# Design review: a minibinder against a SnoaL-like domain-containing protein

Target sequence: MHQATITQLFDRDAIRDCLHRYCRGIDRADEAALRSCYWPDATDNHGSYSGSARGFIQLALSVFKTQPRNIHQLANIMVEFLGPAEAAVESYFIALQRRPDEAGEMRQMLLCGRYCDLFQKREGEWRIFERTVVYDWVEEQRPPTSTEAELFGPRQPIGAPHPNDPVYELLKRRAPLKTHPKNRVGGGEEE

Starting binder sequence: GKKKMTKKEVNEVYELFLDVIDDPENTDEEVKEKFEEYYDILKKNGASEQSIKILEAWYRAYKRR

Backbone model:
């Protein structure tokens, strides 16, 4: 009983870290961060897209790498263990997005909903295996007529996509992870 | 009318194209040929406009690499 409780505390922390890493990945168009959040065989049902997580990641990168503003915040994270290696995880998101449409007109959206995820633990690591995005509130907002320079004013630095966001300079201070020559399946080194 | 592709069938085409763009051995010309092939398969078999736009978005992002 006590050992299972301690293990679940670590598992919950790992699951929450994965969810937050996803938000960094999607907001910074950080491919490595995004891929690290899903198992290679994972699926994602995400608005107009339903298929492999790899496919969702490439779609998201195609849109957000070149576009100015995307920010996701999570709350109300609920983890229900289905067994020692599986968890049903519901997290609430609020996302503010600003980007041009196909005609070049700036559009701004407030999206509220939930990530309904099946997480799996493999080789000591938790990642998303199945994701369904559920939209509970969608509000199209009027985009500002002012430029970003006028809106941000003296506030610097401004958030940027990978690799230019200031967070990536901060992350360079970590020591490189030592990898042990191990097996035929070479994961990438850390990032 | 024609039998339209299921979501599963569309996803099978998607995974084939994602394999093509992820393979570093493929040349730009080979990727373009595969894009056109898979675009035609989707279009001729009644895949939705949105499904085709997803394939186009992937190829457009590939070209920007």
């Amino acid at each position: 009983m006590h050992q299972a409780t301690i293990t679940q505390l670590f598992d919950r922390d790992a699951i929450r870290d994965c969810l937050h890493r996803y938000c960094r990945g999607i907001d910074r168009a950080d491919e490595a961060a995004l891929r690290s959040c899903y198992w290679p065989d994972a699926t994602d049902n995400h608005g107009s897209y339903s298929g492999s997580a790899r496919g969702f990641i490439q779609l998201a990168l195609s849109v957000f790498k070149t576009q100015p503003r995307n920010i996701h915040q999570l709350a109300n994270i609920m983890v229900e263990f289905l067994g020692p290696a599986e968890a049903a995880v519901e997290s609430y998101f609020i996302a503010l997005q600003r980007r041009p449409d196909e005609a070049g007109e700036m559009r701004q959206m407030l999206l509220c909903g939930r990530y309904c995820d099946l997480f799996q633990k493999r080789e000591g690591e938790w990642r998303i295996f199945e994701r369904t995005v559920v939209y509970d509130w969608v509000e199209e907002q009027r985009p500002p007529t002012s430029t970003e320079a006028e809106l941000f004013g003296p506030r610097q630095p401004i958030g940027a996509p990978h690799p230019n966001d200031p967070v990536y300079e901060l992350l360079k201070r970590r020591a490189p992870l030592k990898t042990h020559p191990k097996n035929r399946v070479g994961g990438g080194e850390e990032e | 009318g024609k039998k339209k592709m299921t979501k599963k069938e569309v996803n099978e085409v998607y995974e084939l194209f994602l394999d093509v763009i992820d393979d570093p051995e493929n040349t730009d010309e080979e990727v373009k040929e595969k894009f056109e092939e898979y675009y035609d398969i989707l279009k001729k078999n009644g895949a939705s406009e949105q499904s085709i736009k997803i394939l186009e978005a992937w190829y457009r992002a590939y070209k920007r690499r």

Every structure and binding outcome here is a computational prediction, not a measurement.

## Trial 1: E15I and L18M

The binder with E15I and L18M is predicted to bind far less avidly than the starting design, which remains the incumbent. Both swaps sit on binder helix 1. There, E15 hydrogen-bonds to target S52 and forms a salt bridge with target R54, while L18 rests against target R54, G55 and Q58.

The variant has no reliable placement on the target. Isoleucine cannot replace the carboxylate's polar bonds, and flexible methionine may fit less snugly than leucine, but the two effects cannot be separated.

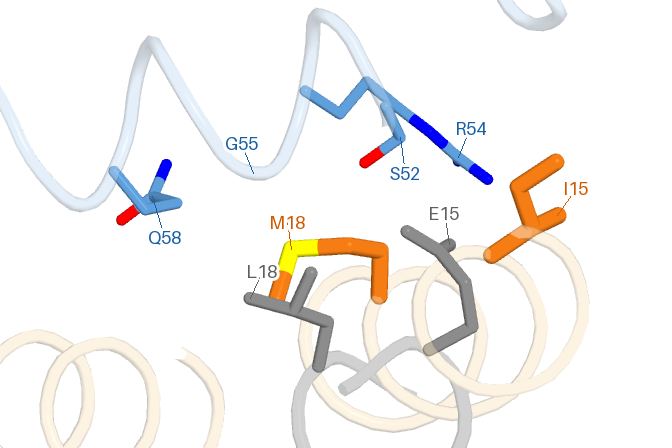
Binder swaps L18M and E15I beside target S52, R54, G55 and Q58, with old side chains in gray, new ones in orange and target residues in blue. Dashes in these pictures mark polar contacts in a single prediction; some don't hold up in repeat predictions, and the text doesn't count them.

## Trial 2: L18Y and I54Y

With L18Y and I54Y, the modelled binder grips the target far worse, and the incumbent stands. Binder L18 lies over target G55 and its neighbours, and I54, on helix 3, meets target Y49 and L59. With the tyrosines, no dependable complex emerges. Glycine lets a partner approach closely, so a large ring may crowd that spot, though either swap could be responsible.

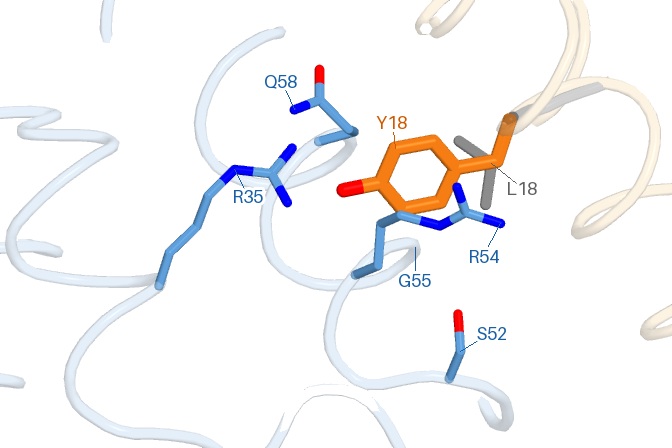
Binder swap L18Y, laid onto the earlier design's pose, with target R35, S52, R54, G55 and Q58.

## Trial 3: R65Q

Introduced into the incumbent, R65Q produces essentially no change in predicted binding and is not kept. The binder's terminal arginine only grazes target Q58, and glutamine finds no lasting contact. Binder I54 also loses its packing against target L59, which suggests that this contact is dispensable.

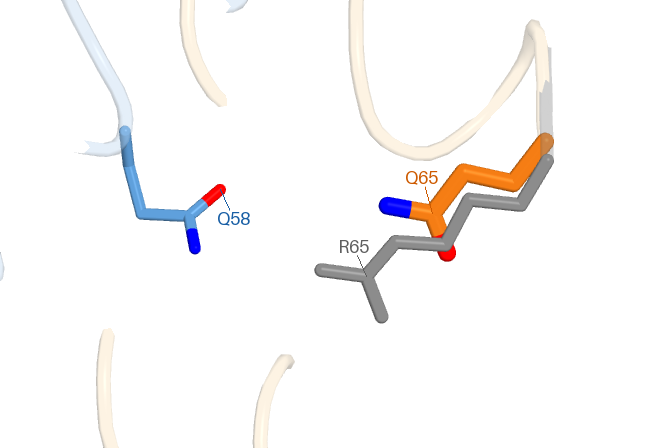
Binder swap R65Q near target Q58.

## Trial 4: A57G and R64L

According to the prediction, the variant with A57G and R64L binds worse than the incumbent, so both helix 3 swaps are dropped. Binder R64 hydrogen-bonds to the backbone of target S62 and leans on T66, whereas L64 only brushes target K65 and T66. Position 57 makes glancing contact before and after.

Elsewhere, binder N11, Y14 and I54 lose contacts with target S50, Y49 and L59, respectively, while binder I21, W58 and R65 gain new ones. Glycine may loosen the helix and shift the interface, but neither swap is tested alone.

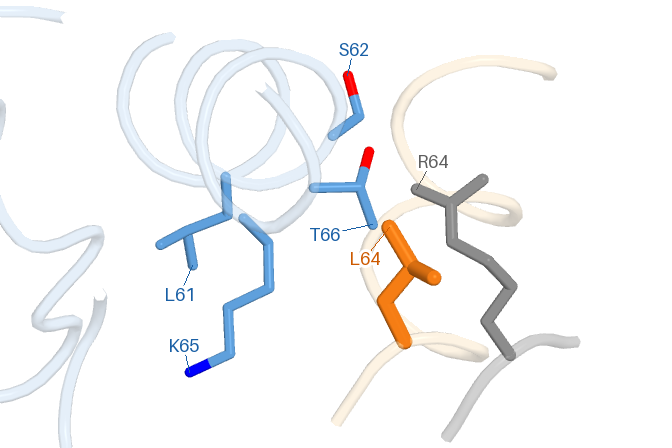
Binder swap R64L with target L61, S62, K65 and T66.

## Trial 5: D40A

The binder with D40A is expected to bind about as avidly as the incumbent, which stays. Neither side chain at this helix 2 position engages the target, consistent with the charge mattering little to the interface.

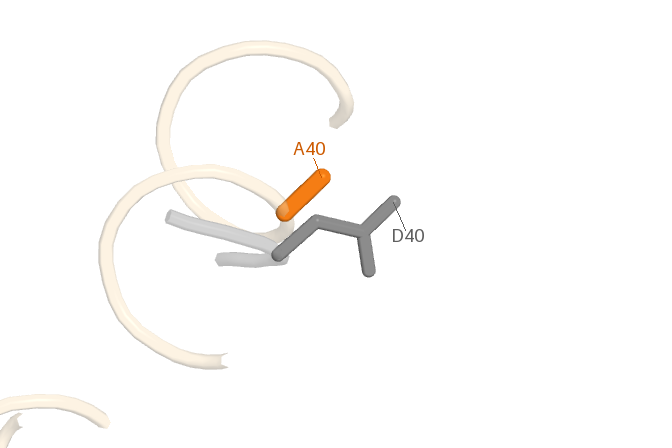
Binder swap D40A, with no target residue close enough to draw.

## Trial 6: Y14N and L18N

With Y14N and L18N, the binder's predicted grip is far worse, and the pair is discarded. On helix 1, binder Y14 packs against target Y49, and L18 covers target R54, G55 and Q58. The variant settles into no trustworthy pose. Short, polar asparagines probably offer too little nonpolar surface and are costly to bury. Methionine, tyrosine and asparagine at position 18 all accompany large losses, although always alongside another swap.

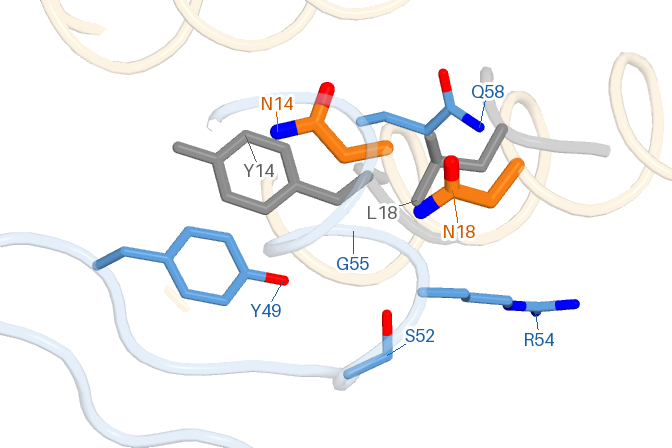
Binder swaps L18N and Y14N with target Y49, S52, R54, G55 and Q58.

## Trial 7: W58A

Introduced into the incumbent, W58A produces a loss in computed binding and is not adopted. The helix 3 tryptophan lies against target Y49, G55 and Q58 and hydrogen-bonds to the G55 backbone. Alanine reaches only Q58.

Binder Y14 picks up target G55 and binder I21 meets target Q58. However, binder K7 and N11 lose their hydrogen bonds to target S50, and L18 parts from target Q58. Removing the ring likely leaves a gap that this rearrangement fills poorly.

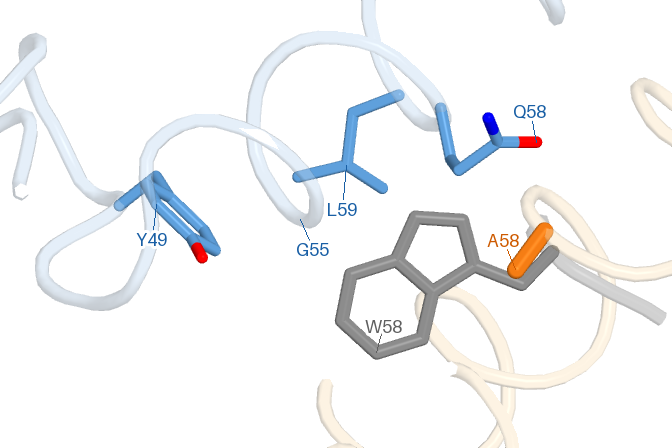
Binder swap W58A with target Y49, G55, Q58 and L59.

## Trial 8: E15Q and D19M

The prediction has the variant with E15Q and D19M binding far worse than the incumbent, which is retained. Both helix 1 acids form salt bridges with target R54, and E15 also hydrogen-bonds to target S52. The variant cannot be placed with confidence. Glutamine preserves glutamate's size and can still hydrogen-bond, so the loss of negative charge around R54 is a plausible cause. Each swap's share is unknown.

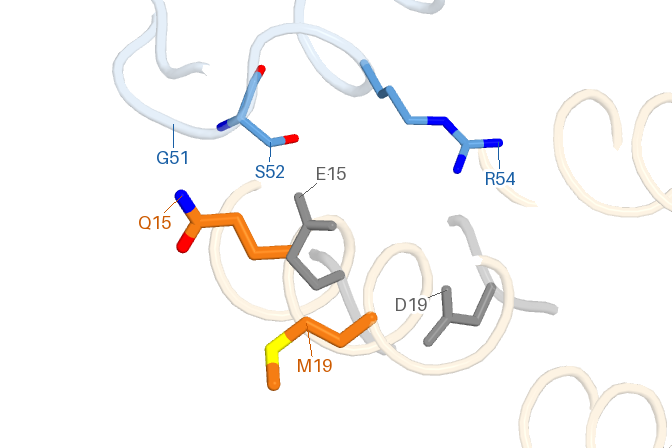
Binder swaps E15Q and D19M with target G51, S52 and R54.

## Trial 9: K3N and D40A

The binder with K3N and D40A is predicted to bind about as avidly as the incumbent, and neither swap carries forward. Loop position 3 and helix 2 position 40 have no stable contact with the target in either version. The hydrogen bond from binder K7 to target S50 disappears without evident cost.

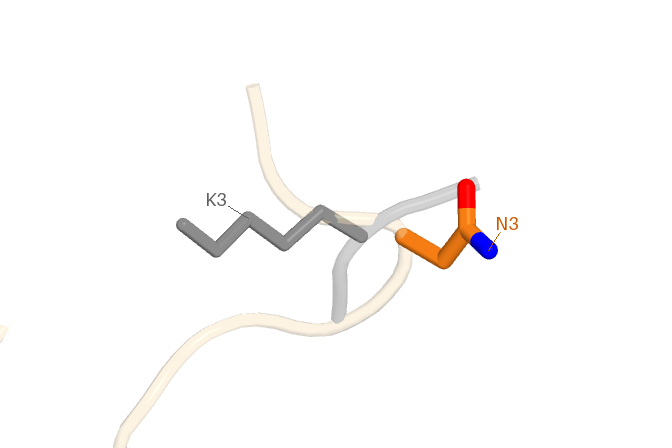
Binder swap K3N, with no target residue near enough to show.

## Trial 10: K7Q and Q50I

With K7Q and Q50I, the modelled binder grips the target better and becomes the incumbent. On helix 1, K7 hydrogen-bonds to target S50 and rests against it, while Q7 merely skims it. On helix 3, I50 keeps the packing of Q50 against target S48 but gives up the hydrogen bond.

Exposed hydrogen bonds compete with water and may be worth little here. Still, no new contact explains the gain, and neither swap can claim it alone.

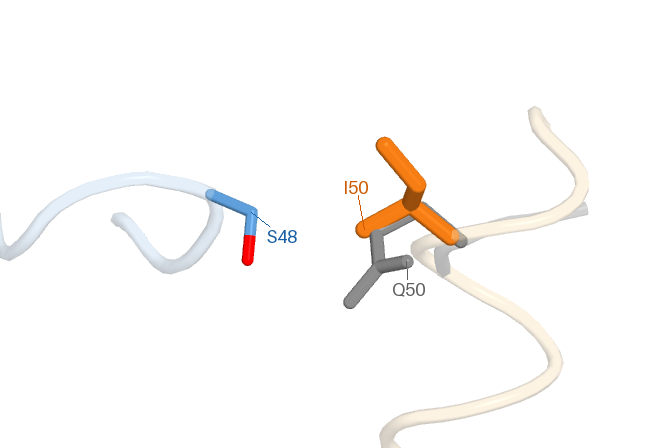
Binder swap Q50I next to target S48.

## Trial 11: W58F

Introduced into the incumbent, W58F produces a gain in predicted binding and is carried forward. Phenylalanine stays against target G55 and Q58, without tryptophan's backbone hydrogen bond or its contact with target Y49. Binder I21 and A61 now meet target Q58, and binder R65 forms a salt bridge with target E31. Binder I50 and I54 lose their packing with target S48 and L59, respectively.

Since alanine does worse than tryptophan and phenylalanine does better, the site seems to need bulk, with the smaller ring perhaps letting neighbouring residues settle closer.

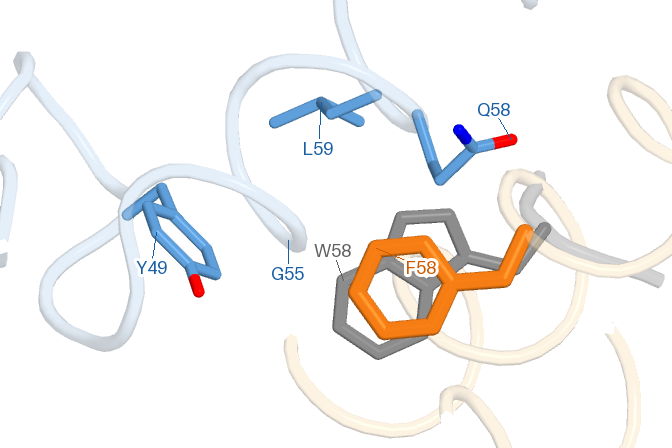
Binder swap W58F with target Y49, G55, Q58 and L59.

## Trial 12: S48T and R64L

According to the prediction, the variant with S48T and R64L binds better than the incumbent and replaces it. Binder loop position 48 has no persistent target contact as either residue. L64 gives up arginine's hydrogen bond to the target S62 backbone and nestles against S62, K65 and T66, whose side-chain carbons can suit a leucine.

The contacts point to R64L, but S48T is not ruled out. The same leucine makes only slight contact in the losing variant of trial 4, so its value may depend on retaining binder A57 or on the swaps adopted since.

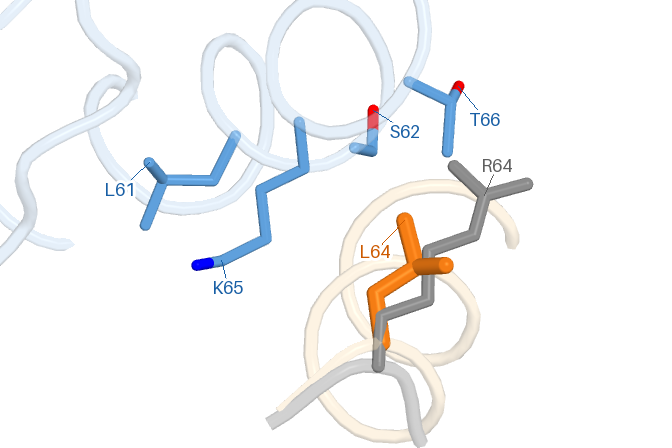
Binder swap R64L alongside target L61, S62, K65 and T66.

## Trial 13: D23N and R60K

The binder with D23N and R60K is expected to bind about as avidly as the incumbent, so neither is kept. Loop position 23 holds no steady contact before or after. On helix 3, K60 preserves the packing of R60 against target S62 and adds a hydrogen bond to its backbone, with no apparent net benefit.

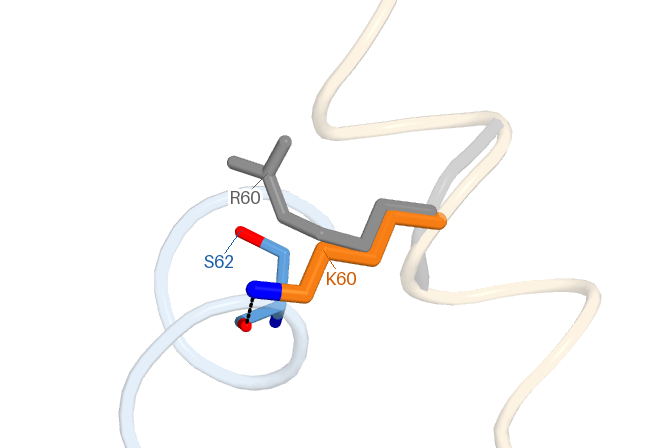
Binder swap R60K beside target S62.

## Trial 14: I52V and R60K

With I52V and R60K, the computed grip is about the same, and the incumbent holds. Binder position 52, on helix 3, does not engage the target as isoleucine or valine. K60 again adds the bond to the target S62 backbone, which may simply replace a bond to water.

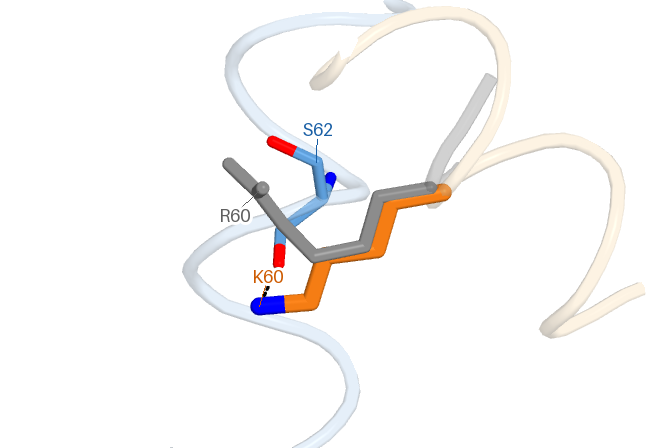
Binder swap R60K with target S62.

## Trial 15: K43V

Introduced into the incumbent, K43V produces no appreciable change in predicted binding and is left out. Neither lysine nor valine makes lasting contact with the target. As with D40A, removing a charge from helix 2 appears to matter little.

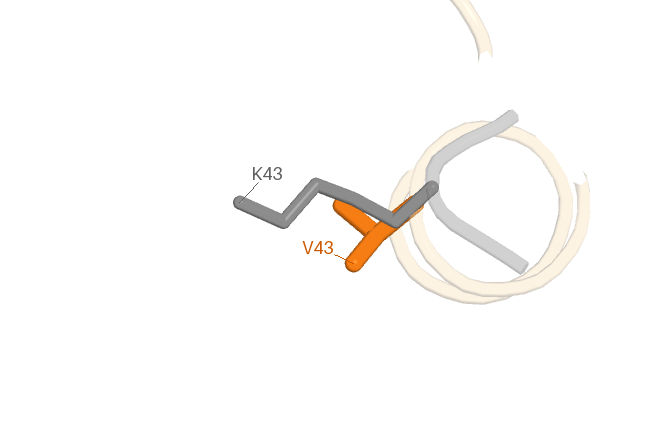
Binder swap K43V, with no target residue within drawing range.

## Trial 16: D28P and R60K

By the prediction, the variant with D28P and R60K binds much like the incumbent, which stays in place. Position 28, on binder helix 2, has no stable target contact as aspartate or proline. K60 once more hydrogen-bonds to the target S62 backbone. Its neutral showing with three different partner swaps suggests that this bond adds little.

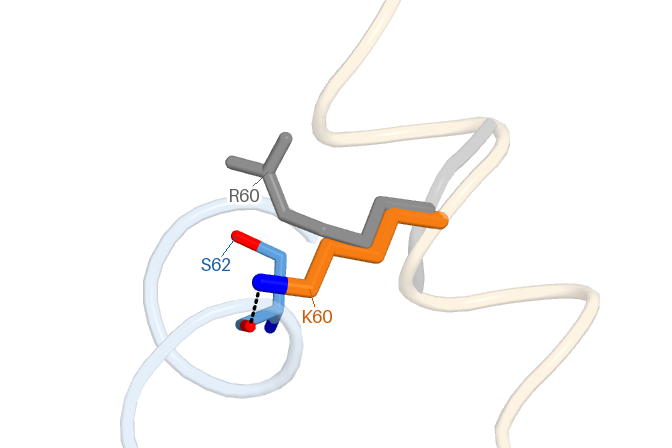
Binder swap R60K near target S62.

## The resulting design

The best design is the one from trial 12, carrying K7Q, S48T, Q50I, W58F and R64L. It is predicted to bind far better than the start, and its interface is modelled with confidence.

Final binder sequence: GKKKMTQKEVNEVYELFLDVIDDPENTDEEVKEKFEEYYDILKKNGATEISIKILEAFYRAYKLR

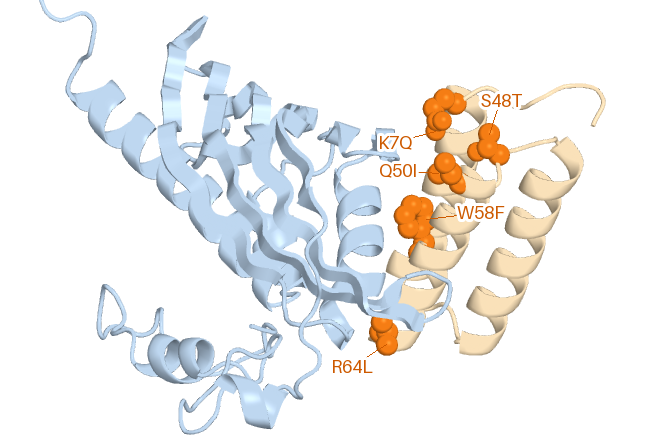
The whole final complex, with the target in pale blue, the binder in pale orange and side chains that differ from the start as orange spheres.

## What this target wants

The predictions favor acids on binder helix 1 facing target R54. Binder E15, D19 and D22 all pair with it, with E15 also reaching target S52 and D22 reaching target R35. At the edges, binder N11 hydrogen-bonds to the target S50 backbone, and binder K53 and R65 pair with target E102 and E31. The worth of these outer contacts is not isolated, and R65 also sits near the like charge of target R35.

They also favor closely fitted nonpolar side chains over target Y49, G55 and Q58, supplied by binder Y14, L18, I21, I54, F58 and A61. The cleanest evidence is at position 58, where phenylalanine beats tryptophan and alanine falls short of it. Leucine at binder position 64 appears to suit target S62, K65 and T66 in the final background.

The changes to avoid, inferred from paired swaps, are neutralizing binder E15 and D19, replacing L18, making Y14 small and polar, enlarging I54 to tyrosine and putting glycine at position 57. Swaps away from the interface and an extra hydrogen bond from position 60 bring no predicted gain.